# A nanobody against a YfbU family protein

A tryptophan on one of the target's helices was the landmark of this site, with the starting nanobody's CDR2 loop gathered around it. The target was a YfbU family protein from the Azotobacter group. Nothing was measured in a lab: every structure and every effect was a computed prediction.

Target sequence: MEFSNQQKLIITLLTDIHARLGIDNSVDPLFVQRMVQRGHGWALGWAYPGLFEDGIEPPEAVTFVAEVLTMWEAIEETYAGFDQARKDQLAELAPTFGRDPQFRGFDGSHEADLRGIVHILVDDLGRWPAFRGRDTDSHRILADGYRRMLEVYARIADSGPESRLSVEALAEILNAKIIPKSGMELDANVLRWA

Starting nanobody: QGQLVESGGGLVQPGGSLRLSCADAGDGFSNYGLAWYRQAPGKERELVARIVFGVYINYADFVKGRFTISRDNAKSTLYLQMNSLKPEDTAMYYCARLRRFKKTPKYWGQGTRVTVSA

This is the structural model for those sequences.
Amino acid sequence: MEFSNQQKLIITLLTDIHARLGIDNSVDPLFVQRMVQRGHGWALGWAYPGLFEDGIEPPEAVTFVAEVLTMWEAIEETYAGFDQARKDQLAELAPTFGRDPQFRGFDGSHEADLRGIVHILVDDLGRWPAFRGRDTDSHRILADGYRRMLEVYARIADSGPESRLSVEALAEILNAKIIPKSGMELDANVLRWA
Amino acid sequence: QGQLVESGGGLVQPGGSLRLSCADAGDGFSNYGLAWYRQAPGKERELVARIVFGVYINYADFVKGRFTISRDNAKSTLYLQMNSLKPEDTAMYYCARLRRFKKTPKYWGQGTRVTVSA
Repeated sequence: MEFSNQQKLIITLLTDIHARLGIDNSVDPLFVQRMVQRGHGWALGWAYPGLFEDGIEPPEAVTFVAEVLTMWEAIEETYAGFDQARKDQLAELAPTFGRDPQFRGFDGSHEADLRGIVHILVDDLGRWPAFRGRDTDSHRILADGYRRMLEVYARIADSGPESRLSVEALAEILNAKIIPKSGMELDANVLRWA
Repeated sequence: QGQLVESGGGLVQPGGSLRLSCADAGDGFSNYGLAWYRQAPGKERELVARIVFGVYINYADFVKGRFTISRDNAKSTLYLQMNSLKPEDTAMYYCARLRRFKKTPKYWGQGTRVTVSA
């Protein structure tokens, strides 16, 4: 959902009036104003079901962030359900990222748009509430690593309807974040840059 | 295997209504995408309606506003409200979970039969 500058002005004026009047049981005028002014018209359809016309597709960046959050929710829930033996096995199979795997967000400078989508989905729209309150500035460019992880996750998740992630599956997903460059292994601190 | 269970099919007269349900009996309810497909005898399966992230809905052209897809996350249930039914709507109706990258079916339920006849 895109808005012209003239439409943005009209909506700004209407939402200012709406907020002043304090209308109950209506849209949130300050949310609507923020989303429109910042070019996030897609968020209105998530907040107010039925607003989108048939055949509207999600923006690519929104789909990507939603998939990343879905994957990380599955990773963290799976890991939290492991006993210590499985946690130890995961650390052996995925030595770089298999120790307490957590969603770290996106780089606040170079991935600010993606990080902004995280906050809209989680904080404004209440989706993926497990990530509420987190520091989502990773201070690392992570989008390409997440894309590699998503390719593996999608393949594994397609294997069956009741599949939970095994230790081996989870390790494969986490290891996809790393691109091997040579036969020499880097230590864990250096690989966290990847 | 039978993680998706369809119900609500039956025999109905032209112009009638049915509401199909699909219970997701798997580990969890899909956050990405769900769909209804149908297959008439001797024809290929065809999309009826698709919903992605619970927000983005697509209908086949033949629906023409007669059907409504929806989901209830609390009950892990997908619905298809079918109104103004026609004999051409006679088919086996399937619930499907969608593949993340292609919006194509990952796997299907066993189906529920809808018959529209005078």

Residues are numbered sequentially along each chain, not by an antibody scheme. At the start, binder Phe53, Val55 and Tyr56 surrounded that tryptophan, target Trp46, while binder Ile57 and Tyr59 lay along an acidic target loop at Gly55 and Asp54. In CDR3, Arg100 and Phe101 rested on a target helix bearing Leu150, Tyr153 and Ala154, and binder Lys103 formed a salt bridge with target Glu57.

## The rim and the CDR2 turn

Step 1, Y32R+Y107L, left predicted binding about the same, and the starting design was kept. Neither tyrosine nor arginine at binder position 32 held a steady contact. Binder Tyr107 had only grazed target Gly160 and Pro161, and leucine settled against Pro161 with no evident benefit.

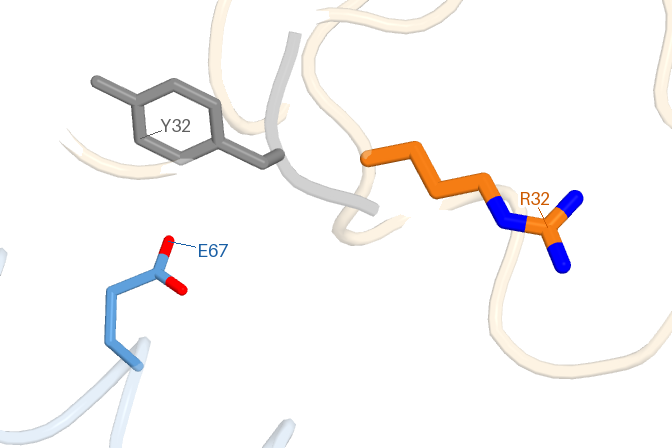
The Y32R change near target Glu67, with the old side chain in gray, the new one in orange and the target in blue. In every panel, a dashed line is a polar contact in that particular model; some don't hold up in repeat predictions, and the text doesn't count them.

Step 2, V55T+N58D, was strongly disfavored by the calculation and was dropped. Binder Val55 had lain against target Trp46 and Phe52, while binder Asn58 had brushed target Asp54, Gly55 and Glu57. The variant could not be placed reliably. A hydroxyl in a hydrophobic spot and a carboxylate beside an acidic loop were both plausible causes, and this step could not separate them.

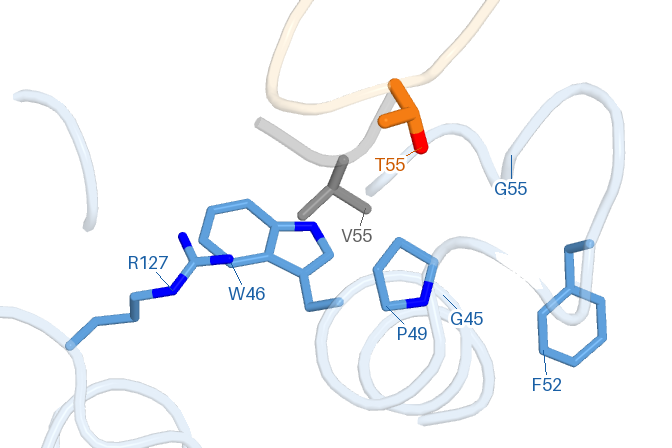
The V55T change with target Gly45, Trp46, Pro49, Phe52, Gly55 and Arg127.

In step 3, Y32F+Y107W made no appreciable difference to the prediction and was not kept. Binder Phe32 just reached target Glu67, and binder Trp107 lay against target Gly160 and Pro161. Binder Asp27 also came near the like-charged target Glu162. Again, fuller contact at position 107 came without a net gain.

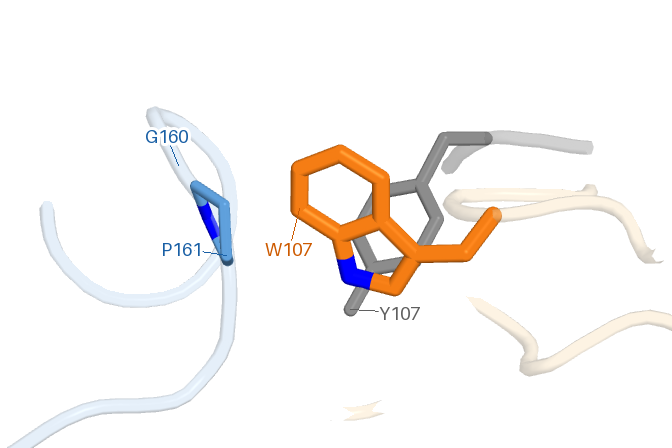
The Y107W change beside target Gly160 and Pro161.

## CDR3 and the helical face

Step 4, S30A+F101L, was predicted to bind more tightly and became the best design so far. Binder Phe101 had touched target Leu150 and Ala154, and leucine kept both while adding Glu67 and Tyr153. Binder Ala30 skimmed target Arg127, where serine had made no steady contact, and binder Phe53 gained target Trp128. A branched side chain may have fitted the helical surface better than a flat ring, although the two changes shared the result.

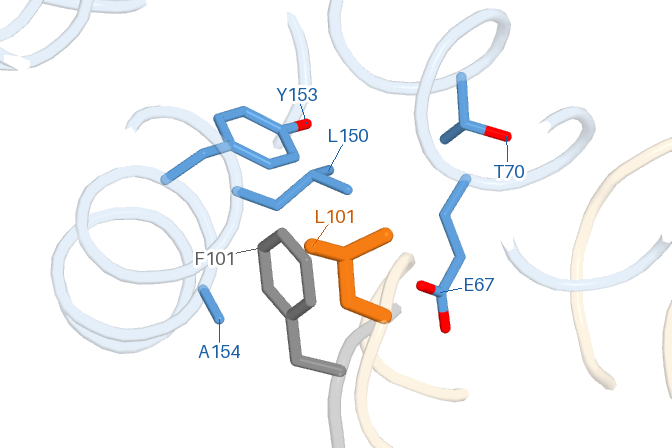
The F101L change, with the old binder laid onto the new pose, among target Glu67, Thr70, Leu150, Tyr153 and Ala154.

Step 5, I57T+R100L, was favored by the calculation, and both changes were carried forward. In the preceding model, binder Arg100 had touched target Thr70 and formed a salt bridge with Glu73. Leucine gave up that bridge and nestled against target Glu67, Thr70 and Tyr153. Binder Thr57 kept the backbone hydrogen bond that isoleucine had made to target Gly55.

Nearby, binder Tyr32 gained contact with target Thr70 and a hydrogen bond to Tyr153, and binder Lys103 paired with target Glu67. The binder lost the contacts of its Phe53 with Trp128 and its Leu101 with Tyr153, as well as the backbone hydrogen bond from its Tyr59 to Asp54. Better nonpolar packing at position 100 was a possible explanation, but neither change was tested alone.

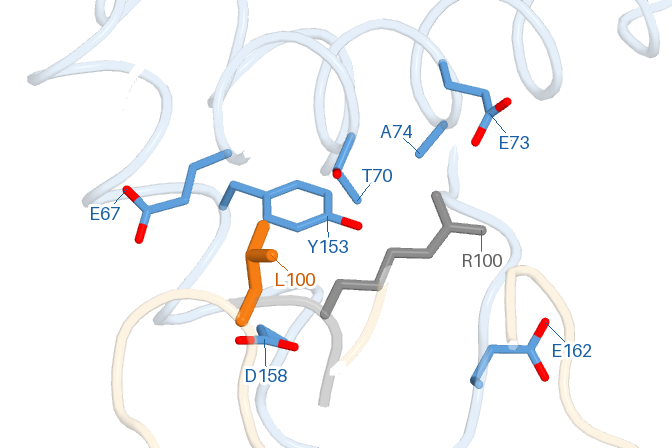
The R100L change with target Glu67, Thr70, Glu73 and Tyr153 among its neighbors.

In step 6, K102E was expected to be a much weaker binder and was discarded. Neither residue at binder position 102 held a steady contact, so direct contacts did not explain the result. Binder Tyr32 lost its hold on target Thr70 and Tyr153, and binder Lys103 lost its bridge to target Glu67, while binder Arg99 gained target Ala157. Swapping a positive charge for a negative one near so acidic a surface may have unsettled the loop.

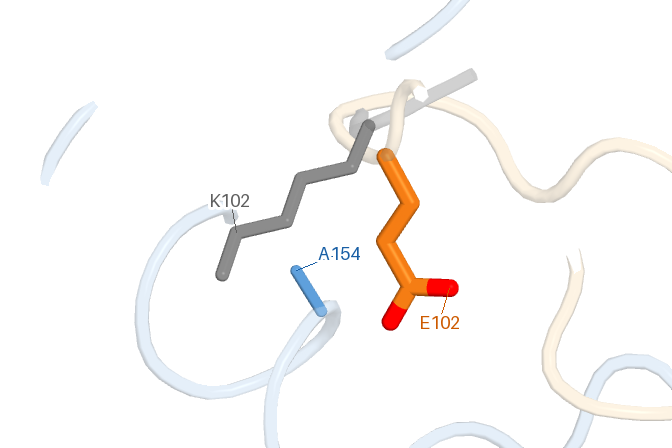
The K102E change near target Ala154.

Step 7, N58D+L100A, was predicted to bind more weakly and was set aside. Binder Asn58 had been hydrogen-bonded to target Glu57, whereas aspartate made no lasting contact. Binder Ala100 still met target Tyr153 but no longer reached Glu67 or Thr70. The contacts that binder Tyr32 and Lys103 had gained in step 5 also disappeared. New ones, including a hydrogen bond from binder Arg99 to the backbone of target Asp158, apparently did not compensate.

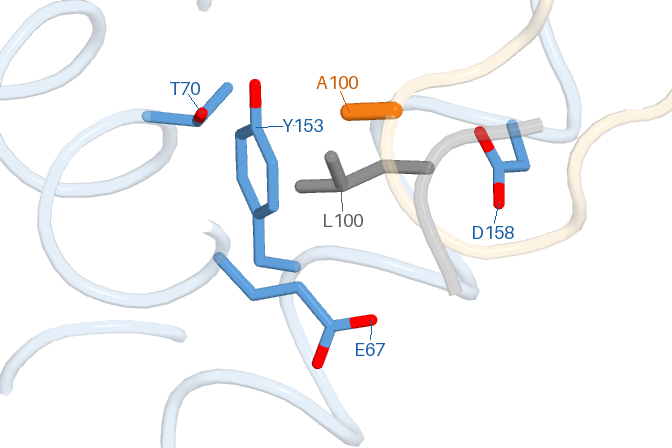
The L100A change with target Glu67, Thr70, Tyr153 and Asp158.

## The Trp46 patch and the flanking loops

In step 8, V55T alone was heavily disfavored, and the step 5 design remained the best design so far. Binder Val55 had rested on target Trp46, and with threonine no dependable binding pose emerged. The two side chains have nearly the same shape, with a hydroxyl replacing a methyl, so the likely cost was burying a polar group against the tryptophan. This change could have accounted for step 2 by itself.

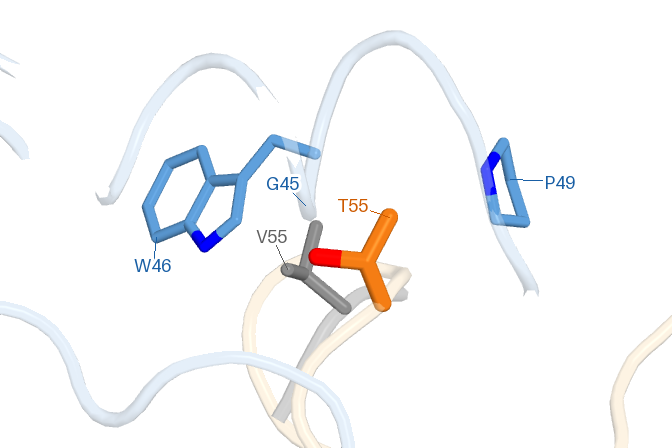
The V55T change beside target Gly45, Trp46 and Pro49.

Step 9, A30I+Y107W, was expected to give a weaker binder and was not kept. Binder Ala30 had made a backbone hydrogen bond to target Arg127, which isoleucine exchanged for a packing contact. Binder Trp107 sat on target Pro161 as tyrosine had. Binder Phe53 regained target Trp128, but binder Tyr32 lost its hydrogen bond to target Tyr153. Because Y107W had been part of a neutral pair in step 3, bulk at position 30 was the likelier cause.

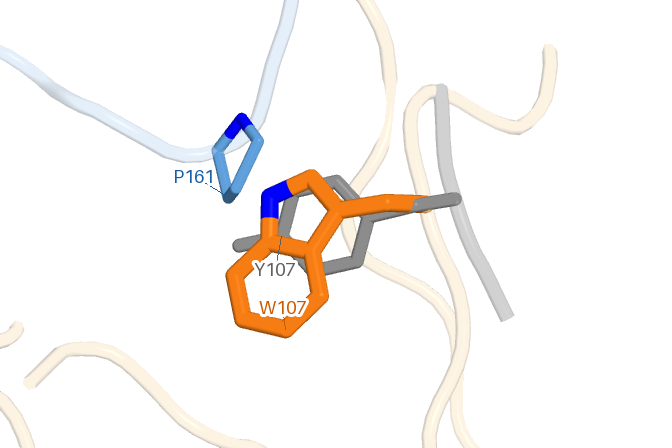
The Y107W change beside target Pro161.

For step 10, V55K+K106A, predicted binding was far weaker, and the pair was dropped. Binder Val55 had contacted target Trp46, while binder Lys106 had lain along target Asp158 and Gly160, hydrogen-bonding to the glycine's backbone. The variant's placement was too uncertain to read new contacts. A charge in the hydrophobic patch was a reasonable suspect, given the response to threonine there.

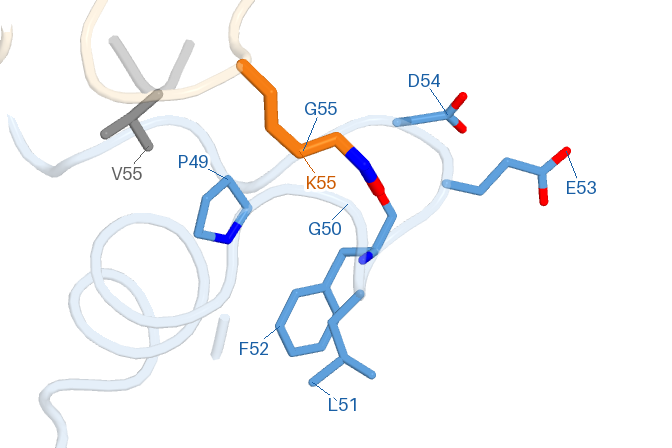
The V55K change with the target stretch from Pro49 to Gly55.

Step 11, G54A+N58D, was strongly disfavored and went no further. Binder Ala54 lightly touched target Arg127, where glycine had held no steady contact, and binder Asp58 again lost the hydrogen bond to target Glu57. Binder Ala30 also lost its bond to target Arg127, and binder Tyr56 came away from target Glu57. Charge repulsion at position 58, strain in a turn that suited glycine, or both could have been responsible.

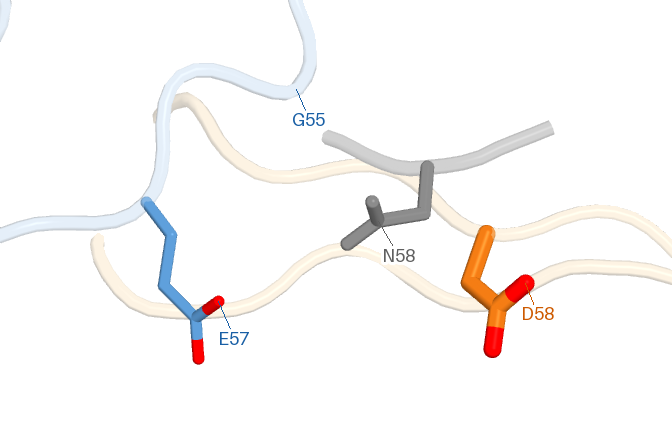
The N58D change near target Gly55 and Glu57.

In step 12, Y56H was predicted to bind much more weakly, so tyrosine stayed. Binder Tyr56 had hydrogen-bonded to target Trp46 and lain across Trp46, Glu57 and Pro58. Histidine kept all of this except the Glu57 contact, and binder Phe53 gained target Trp128. The hydrogen bond was apparently not enough, and the smaller, more polar ring may have filled the space poorly.

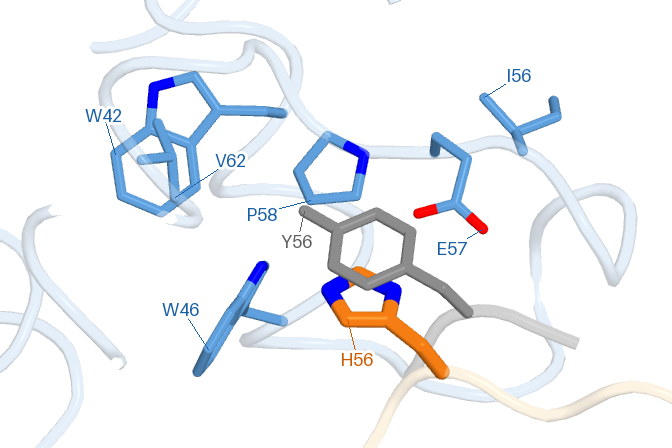
The Y56H change among target Trp42, Trp46, Ile56, Glu57, Pro58 and Val62.

Step 13, D27P+Y56L, was disfavored by the calculation and was left behind. Binder Leu56 stayed against target Trp46 and Pro58 but lost both the hydrogen bond and the Glu57 contact. Binder Pro27 gave up aspartate's faint contact with target Arg164. The penalty was smaller than with histidine, suggesting that nonpolar surface mattered at position 56, though the proline blurred the comparison.

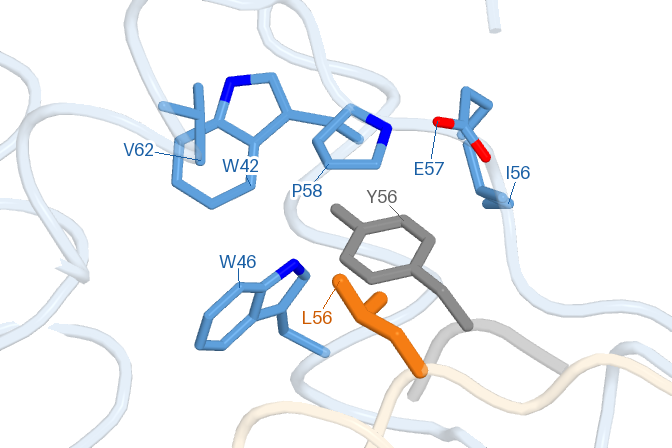
The Y56L change among target Trp42, Trp46, Ile56, Glu57, Pro58 and Val62.

Step 14, F53E+K106F, was expected to be a far weaker binder and was discarded. Binder Phe53 had rested against target Trp46 and Ala66, with a backbone hydrogen bond to Arg127, and binder Lys106 had met target Asp158 and Gly160. No trustworthy pose was found for the variant. Replacing an aromatic ring with a carboxylate beside Trp46 seemed the likelier problem, but bulk at position 106 could have contributed.

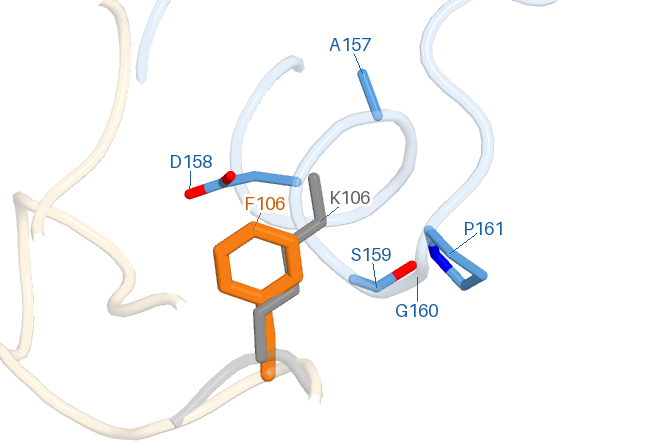
The K106F change, with the variant laid onto the earlier design's pose, beside target Ala157 to Pro161.

## CDR3 from Leu150 to Pro161 of the target

In step 15, L100H+L101V was predicted to bind more weakly, and both leucines stayed. Binder His100 kept target Thr70 but lost Glu67 and Tyr153. Binder Val101 touched target Glu67 and Ala154, where leucine in the step 5 model had touched only Ala154. Binder Arg99 and Lys102 formed salt bridges with target Asp158, while binder Tyr32 lost target Thr70 and Tyr153, and binder Tyr107 left target Pro161. The new charge pairs did not appear to make up for the lost packing.

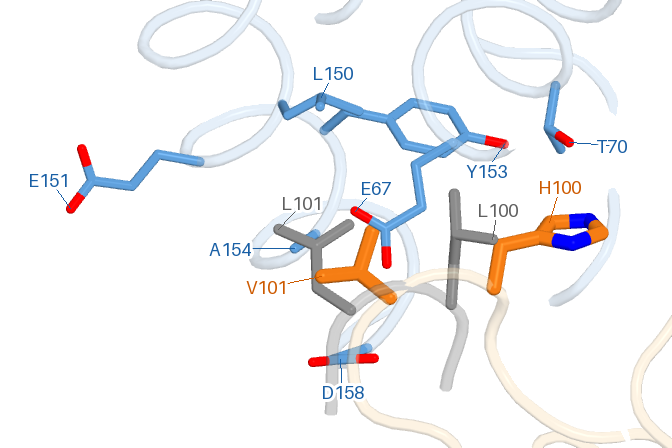
The L100H+L101V changes with target Glu67, Thr70, Leu150, Glu151, Tyr153, Ala154 and Asp158.

Step 16, K106A, was expected to be a stronger binder and became the best design so far. Alanine kept lysine's contact with target Asp158 but gave up Gly160, including the hydrogen bond. Binder Phe53, Leu100 and Leu101 gained target Thr63, Ala154 and Glu151, respectively, although binder Leu100 left target Thr70 and binder Lys103 lost its bridge to target Glu67. The shorter side chain may have let CDR3 seat more snugly. The result also pointed to V55K as the source of the loss in step 10.

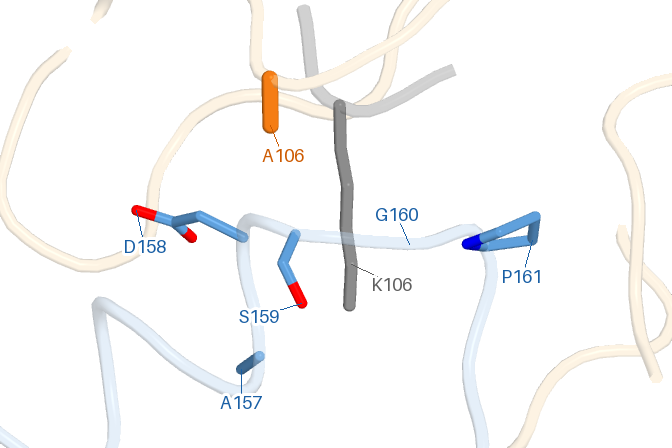
The K106A change beside target Ala157, Asp158, Ser159, Gly160 and Pro161.

Step 17, L101F, was strongly disfavored, and leucine was retained. The restored phenylalanine kept target Glu67, Leu150 and Ala154 but lost Glu151, and binder Val55 lost target Gly45. These modest differences did not fully explain so large an effect. Still, the isolated reversal supported the idea that leucine had contributed in step 4.

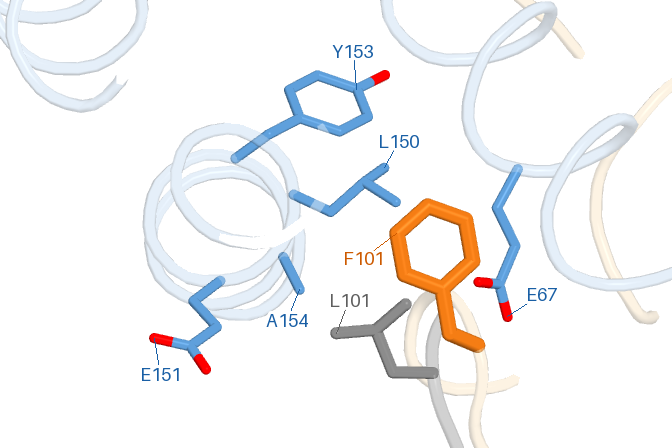
The L101F change among target Glu67, Leu150, Glu151, Tyr153 and Ala154.

## The whole interface

The best design overall came from step 16 and carried S30A+I57T+R100L+F101L+K106A. Its interface was modelled with confidence, and it was predicted to bind far more tightly than the start.

Final nanobody: QGQLVESGGGLVQPGGSLRLSCADAGDGFANYGLAWYRQAPGKERELVARIVFGVYTNYADFVKGRFTISRDNAKSTLYLQMNSLKPEDTAMYYCARLRLLKKTPAYWGQGTRVTVSA

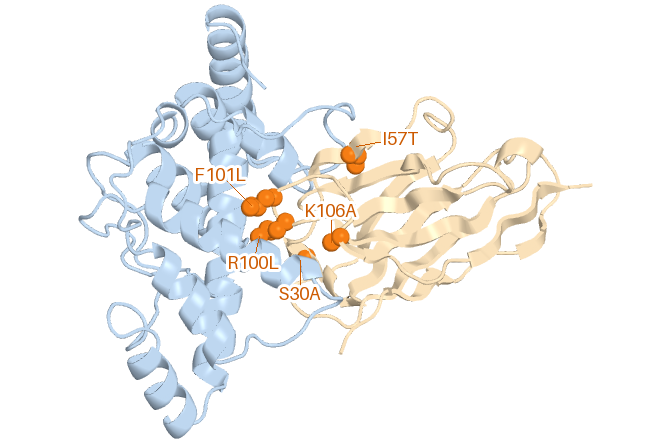
The whole final complex, with the target in pale blue, the binder in pale orange and the side chains that differ from the start as orange spheres.

The predictions favored a hydrophobic cluster around target Trp46, made of binder Phe53, Val55 and Tyr56. The clearest evidence was for a nonpolar side chain at 55 and for tyrosine at 56, which offered both a broad ring and a hydrogen bond. Beside them, binder position 57 held target Gly55 through its backbone with either side chain tried, and binder Lys103 paired with target Glu57.

On the helical face, the calculation preferred leucines at binder positions 100 and 101, against target Leu150, Tyr153 and Ala154, and a small alanine at 106 beside target Asp158. Binder Tyr32 ended up hydrogen-bonded to target Tyr153, while alternatives to binder Tyr107 brought no evident gain.

The predictions argued against polar or charged residues at binder position 55, histidine at 56, phenylalanine at 101 and glutamate at 102. Acids at 53 and 58 and larger side chains at 30 and 54 were also disfavored, though only in combination with other changes. Overall, the calculation favored well-fitted nonpolar side chains at this acidic site, with no added acidic residues on the binder.